Target, Caenorhabditis elegans profilin-1: MSGWNAYIDTMTAAAPSIKRCAIVGAADGSVWARTEADNVFKASEEELKTFVALFNDVTQVPAKGADIEGVHYVVPRTEESLIFGKKENTGFFAVKTKSAVLIAVYEGPNEVAAQVRKAVESMQTYLNNAGY

Starting nanobody binder, numbered sequentially along its chain: EVQLVESGGGLVQPGGSLTLSCAASGFTFDDYALAWYRQAPGKKRELVAGISSGGDTVYMDSVKGRFTISRDNAKNSVYLQMNSLRAEDTAVYYCAAPLPEGYGFDYWGQGTLVTVSS

This is the structural model for those sequences.
């Protein structure tokens, strides 16, 4: 088991509304770890390559939205290292570290979104401090 | 100061149509996505439709094909065309915008009531 799977477990434990998540390489979208089994994160290599490239200019993302796992989300706004999207009663948060993008897909109303963001940003901070 | 003012709600029969409007001010309207949410009695708020700053749309499954969200950036306005209305569409409808520190569409107006009843 790679050490990256422990970080998946940490994020899902911190925010139980997270249904699927992944850690992917920021340069190419390669999967370093993801939720598996009943909650498989099902994004293609091509989709992930396109997704991580959004961080090259986050200011363009609200104009077109974003796709993850074949689902199109509206992106209300962005921050330099943060993209998040909404569709119906689901959403995602994605944050960039030095080397990776953390992606968490959740279900629930806006009230749970704060927990999800906190979980991914805490991991973002940890990985950045560790040099990733 | 951000303001979102909804209008166009009312009483309509099943199968009928309404157009909701939302006038926005106090922010750079063109830069942000906007959304319509609704809240029926005893239920949580739910995202009905969203529209990106460039015009791409998302819809909840139960309204897809019946509702159309649109925006007019020259008028700082967002609209929801509701066709083939059903009793379950009865709710207060809110226009919503993101906040700078927020986690989604965190700011919304007073709402406008839509009642679908025979």
């Amino acid at each position: 088991m790679s050490g990256w799977n422990a970080y998946i477990d940490t994020m899902t434990a911190a925010a139980p509304s997270i249904k699927r998540c992944a850690i992917v390489g920021a340069a190419d979208g390669s999967v370093w770890a993801r939720t598996e089994a009943d909650n498989v994160f099902k994004a293609s290599e091509e989709e992930l390559k396109t997704f991580v490239a959004l961080f090259n200019d986050v200011t363009q993302v609200p104009a077109k939205g974003a796709d993850i796992e074949g689902v199109h989300y509206v992106v209300p706004r962005t921050e330099e290292s943060l993209i998040f999207g909404k569709k119906e009663n689901t959403g995602f948060f994605a944050v960039k570290t030095k080397s990776a993008v953390l992606i968490a897909v959740y279900e629930g109303p806006n009230e749970v979104a704060a927990q999800v963001r906190k979980a991914v940003e805490s991991m973002q901070t940890y990985l950045n401090n560790a040099g990733y | 100061e951000v303001q979102l003012v909804e209008s166009g709600g009312g009483l309509v029969q099943p199968g009928g149509s309404l157009t909701l409007s939302c006038a926005a001010s106090g922010f750079t309207f063109d830069d942000y996505a906007l959304a319509w949410y609704r809240q029926a009695p005893g239920k949580k708020r739910e995202l009905v439709a969203g529209i990106s700053s460039g015009g791409d749309t998302v819809y909840m499954d139960s309204v897809k094909g019946r509702f159309t969200i649109s925006r007019d950036n020259a008028k700082n306005s967002v609209y929801l065309q509701m066709n083939s209305l059903r009793a379950e569409d009865t709710a207060v409808y809110y226009c919503a915008a993101p906040l700078p520190e927020g986690y989604g569409f965190d700011y919304w107006g007073q709402g406008t009531l839509v009642t679908v009843s025979s």

All structures and binding effects here are computed predictions, not experimental measurements.

## Round 1

Problem: The starting binder has no reliable pose, so its A33 in CDR1 and L99 in CDR3 have no assignable contacts. What does A33G/L99S do?

Solution: Predicted binding is about the same. Shrinking both side chains leaves the pose unresolved, and the starting design remains the current lead.

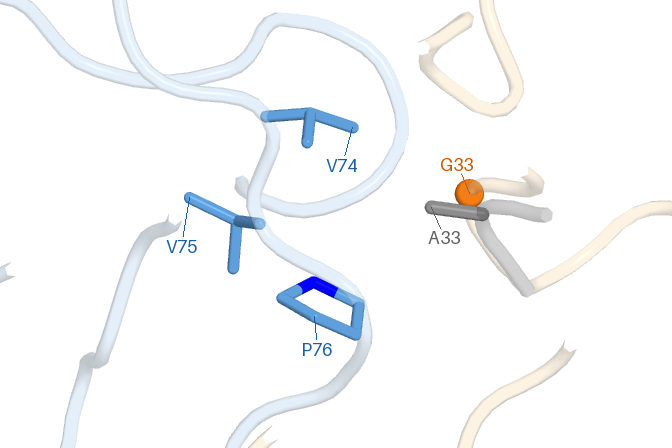
A33G near target V74, V75 and P76, with the old side chain gray, the new orange and target residues blue. These views use one predicted model apiece and draw its polar contacts as dashes; the text follows the consensus of the predictions, so the two can differ.

## Round 2

Problem: Binder L99 and P100 still have no defined partners. How does L99S/P100W fare?

Solution: The pair is computed to be roughly neutral and is dropped. Even with a large aromatic in CDR3, the binder's placement stays uncertain.

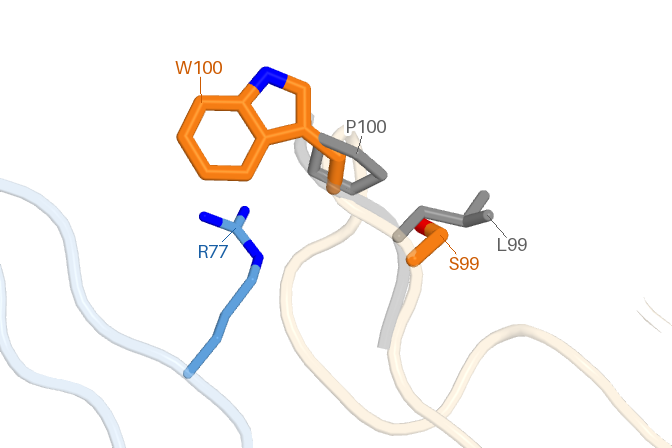
L99S/P100W with target R77.

## Round 3

Problem: S53T/G54A adds a methyl group to each of two CDR2 residues whose contacts are unknown. What follows?

Solution: This is a better predicted binder and becomes the current lead. A clear pose emerges: T53 rests against target P62 and hydrogen-bonds to the backbones of P62 and A63, while A54 packs against A63. The methyls may suit this small nonpolar helical patch and steady the loop, though neither swap is tested alone.

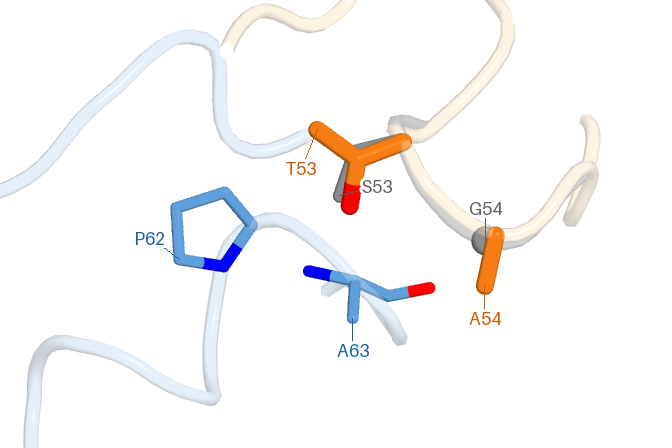
S53T/G54A with target P62 and A63.

## Round 4

Problem: Binder T53 and A54 sit on target P62 and A63, and the L99 backbone hydrogen-bonds to target R77. What does T53S/A54G/L99K change?

Solution: It is computed to be slightly unfavorable and is not kept. Hydrogen bonds to all three target residues persist, but the packing at positions 53 and 54 goes, as does that of binder Y103 against target A113. Reduced nonpolar contact may explain the small cost.

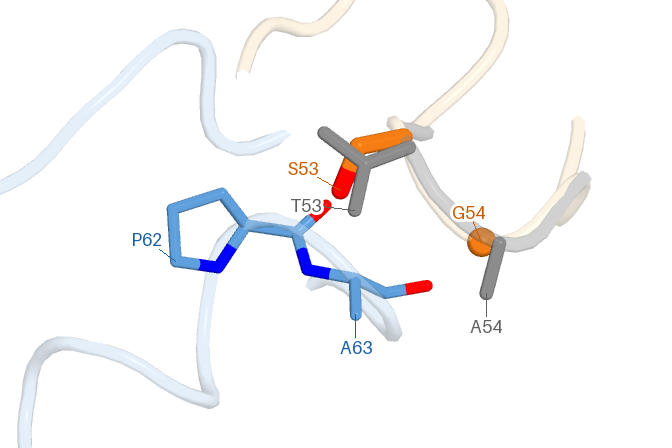
T53S/A54G with target P62 and A63.

## Round 5

Problem: Binder L34 in CDR1 makes no lasting contact with the target. Does L34M matter?

Solution: Predicted binding hardly moves, so the current lead stands. M34 also stays off the target, consistent with a mild exchange of hydrophobic residues. Elsewhere, binder W108 gains contact with target N110, while binder D61 loses its backbone hydrogen bond to target E88.

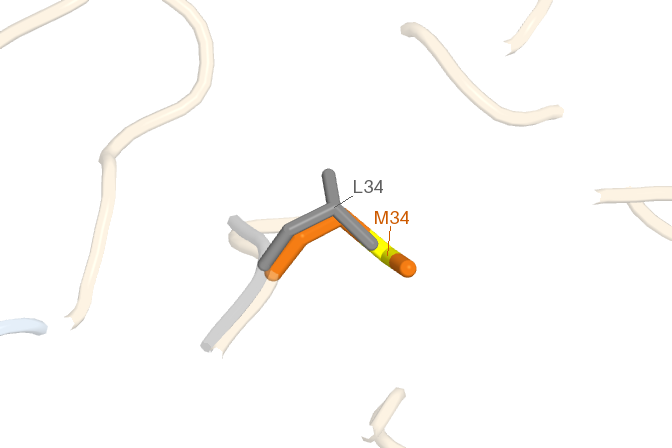
L34M, with no target residue near enough to draw.

## Round 6

Problem: Binder T53 and A54 engage target P62 and A63, while the P100 backbone bonds to target R77. How does T53S/A54G/P100S compare?

Solution: It is a poorer predicted binder and is set aside. S100 keeps its bond, but S53 and G54 only graze the helix. Binder V58 loses its packing on target H72 and Y73, and L99 its bond to R77. Removing two methyls and a rigid proline may loosen both loops.

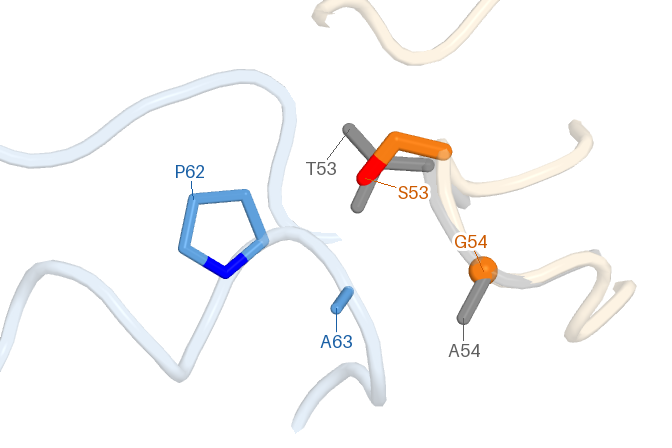
T53S/A54G beside target P62 and A63.

## Round 7

Problem: Binder L34 has no steady partner, S52 hydrogen-bonds to the target A63 backbone, and the L99 backbone bonds to target R77. What comes of L34M/S52G/L99S?

Solution: The combination is computed to be strongly favorable and becomes the current lead. M34 stays off the target, S99 keeps the backbone bond, and G52 loses its hydrogen bond, merely brushing target P62, A63 and V74. These contacts do not explain the gain. Since L34M alone was neutral, glycine may let CDR2 settle better, or serine may suit position 99.

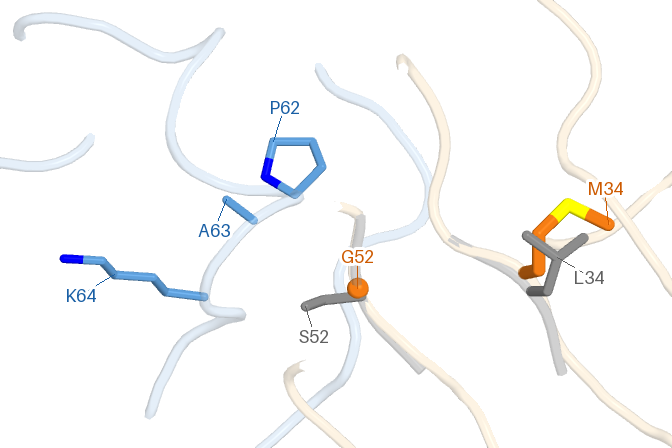
L34M/S52G with target P62, A63 and K64.

## Round 8

Problem: Binder I51 grazes target V74, and T53 holds target P62 and A63. Binder V58 lies against target H72, Y73, V74 and K87, and F105 against target V74, P76 and K86. What does I51L/T53V/V58N/F105N do?

Solution: It gives a far poorer predicted binder and is discarded. No reliable pose remains. Polar asparagines probably cannot replace the hydrophobic cover over target V74, although the other two swaps may contribute.

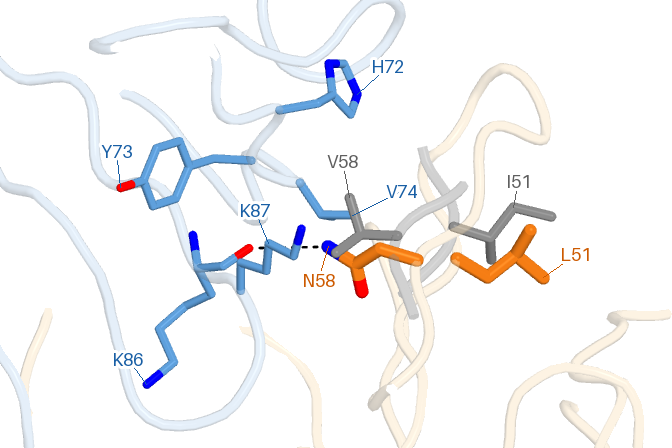
I51L/V58N with target H72, Y73, V74, K86 and K87.

## Round 9

Problem: Binder G50 skims target V74, D56 contacts target K64 and hydrogen-bonds to H72, and Y103 rests on target F93 and R117. How does G50F/D56H/Y103E fare?

Solution: The set is computed to be strongly unfavorable, leaving the current lead in place. The pose becomes uncertain. Phenylalanine may crowd position 50, histidine removes a negative charge near target K64, and glutamate lacks tyrosine's aromatic face. Any of these could be responsible.

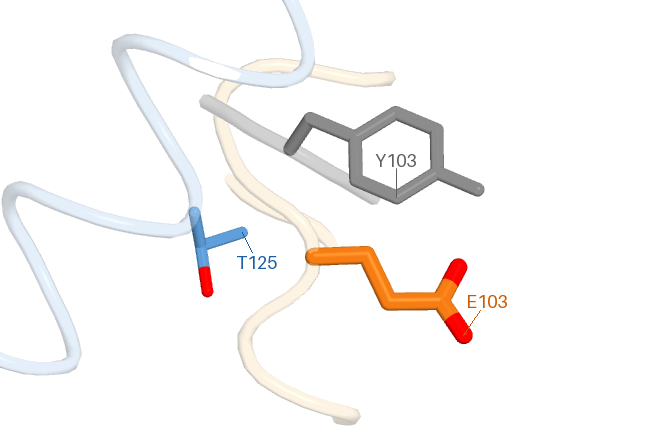
Y103E with target T125, the old binder laid onto the new pose.

## Round 10

Problem: Binder D31 has no steady partner, I51 brushes target V74, A54 packs against target A63, and G55 grazes it. What is the effect of D31T/I51V/A54G/G55D?

Solution: A slightly better predicted binder results and becomes the current lead. The new residues touch the target only lightly: T31 at P76, V51 at V74, G54 at P62 and A63, and D55 at A63. The contacts offer no clear cause, but the A54 methyl appears dispensable here.

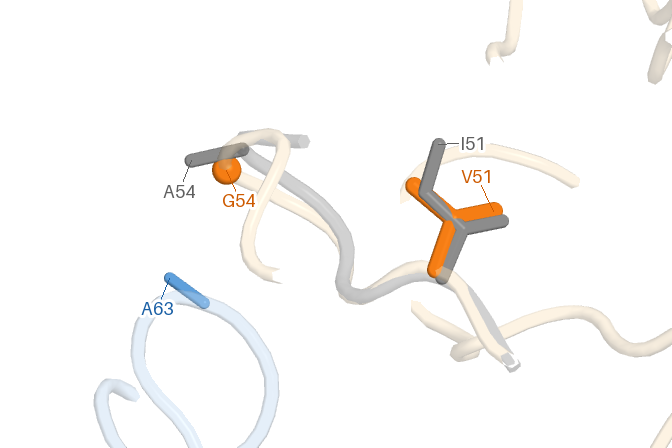
I51V/A54G with target A63.

## Round 11

Problem: Binder T53 contacts target P62 and A63, and the S99 backbone bonds to target R77. What happens with T53S/S99K?

Solution: The pair is computed to be unfavorable and is dropped. Both positions keep their contacts, so the cost may be indirect. Binder V58, D61 and Y103 lose contacts with target K87, E88 and F93, respectively, and the binder's own K64 approaches the like-charged target K87. New backbone bonds from D56 to target A63 and G102 to target R117 apparently fail to compensate.

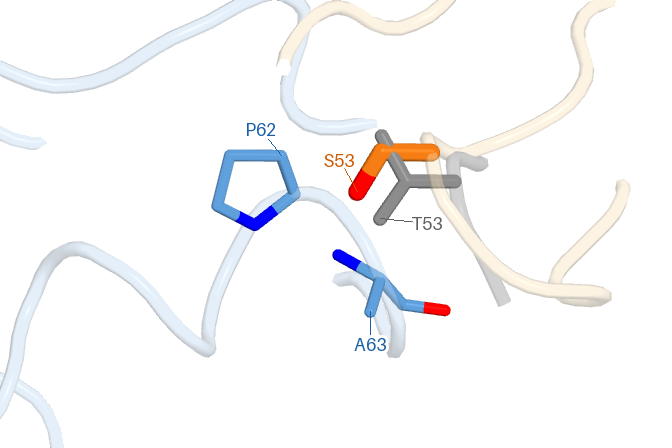
T53S with target P62 and A63.

## Round 12

Problem: Binder T53 meets target P62 and A63, while S99 and P100 both offer backbone bonds to target R77. How does T53S/S99T/P100S compare?

Solution: Predicted binding is essentially unchanged, and the current lead stays. These contacts all survive, and the binder Y59 backbone gains a bond to target K87. Positions 99 and 100 probably tolerate variety because they bond through the main chain.

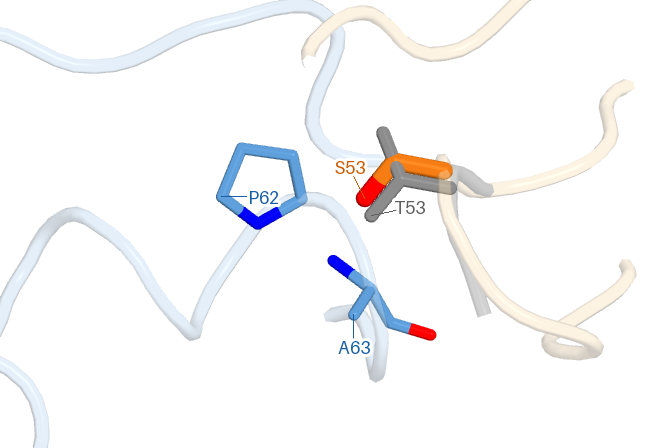
T53S beside target P62 and A63.

## Round 13

Problem: Binder G54 and D55 skim the target around A63, S99 and P100 bond to target R77, and E101 grazes target R77 and R117. What does G54A/D55G/S99K/P100D/E101S bring?

Solution: It is computed to be slightly favorable and becomes the current lead. A54 regains packing against target A63, while G55 has no steady contact. K99 and D100 retain the backbone bonds, S101 still grazes both arginines, and the G102 backbone gains a bond to target R117. The added contacts, or an acidic D100 near R77, may help, but no swap is isolated.

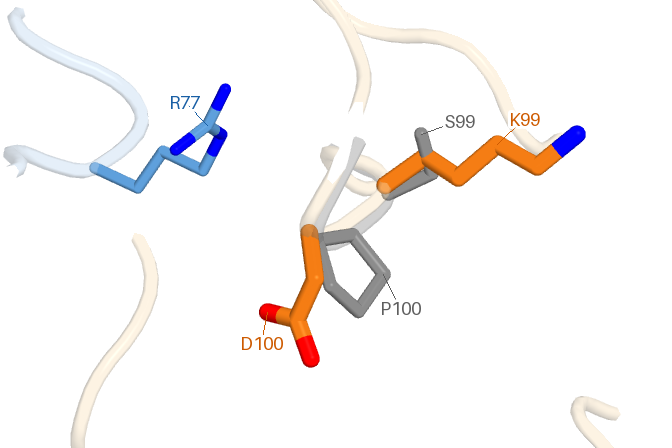
S99K/P100D with target R77.

## Round 14

Problem: Binder G50 brushes target V74, and V58 covers target H72 to V74 and K87. Binder F105 lies on target V74, P76 and K86, its backbone bonding to N110. What follows from G50V/V58T/F105Q?

Solution: This is a much poorer predicted binder and is rejected. It can no longer be placed reliably. As in round 8, polar residues at 58 and 105 probably suit the V74 patch badly, though added bulk at 50 could also interfere.

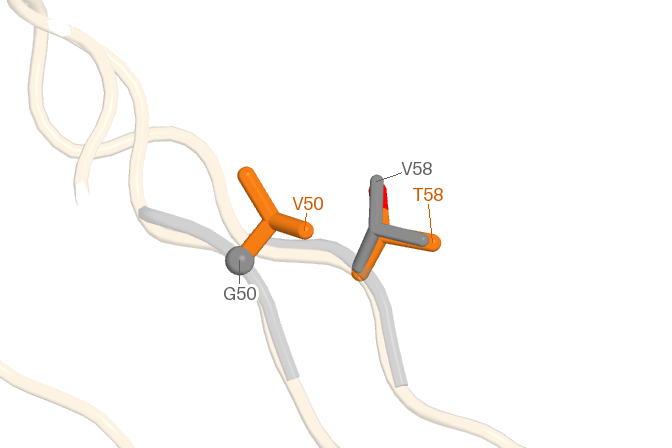
G50V/V58T with the old binder laid onto the new pose and no target residue near enough to draw.

## What the predictions favor

The best design comes from round 13. It carries D31T/L34M/I51V/S52G/S53T/G54A/L99K/P100D/E101S and is a far better predicted binder than the start.

Final sequence: EVQLVESGGGLVQPGGSLTLSCAASGFTFDTYAMAWYRQAPGKKRELVAGVGTAGDTVYMDSVKGRFTISRDNAKNSVYLQMNSLRAEDTAVYYCAAPKDSGYGFDYWGQGTLVTVSS

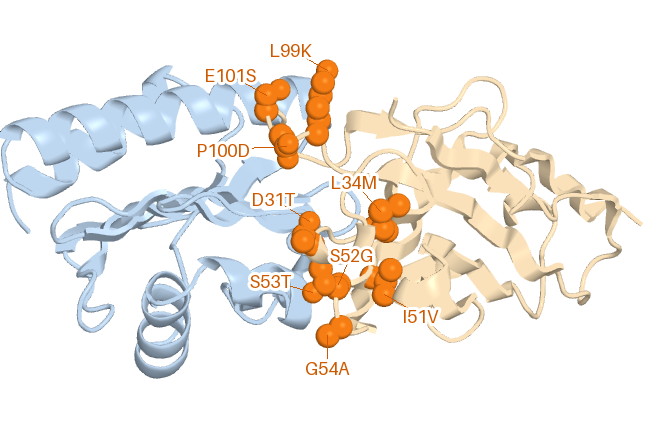
The final complex, with the target pale blue, the binder pale orange and side chains that differ from the start as orange spheres.

The predictions favor hydrophobic cover around target V74, supplied by binder V58 and F105, and an aromatic Y103 against target F93 and the helix spanning N110 to R117. Binder D56 hydrogen-bonds to target H72. Framework L47, M60 and D61 meet target K86 to E88, with a salt bridge from D61 to K87.

Near target P62 and A63, small CDR2 residues are favored: glycine at 52, threonine at 53, and alanine or glycine at 54. Binder Y32, A33 and P98 pack around target P76 and R77, while positions 99, 100 and 102 bond to R77 through the backbone, allowing varied side chains at 99 and 100.

The predictions argue against polar residues at binder 58 and 105, bulk at 50, and replacing D56 or Y103, with the caution that each was tested only alongside other swaps.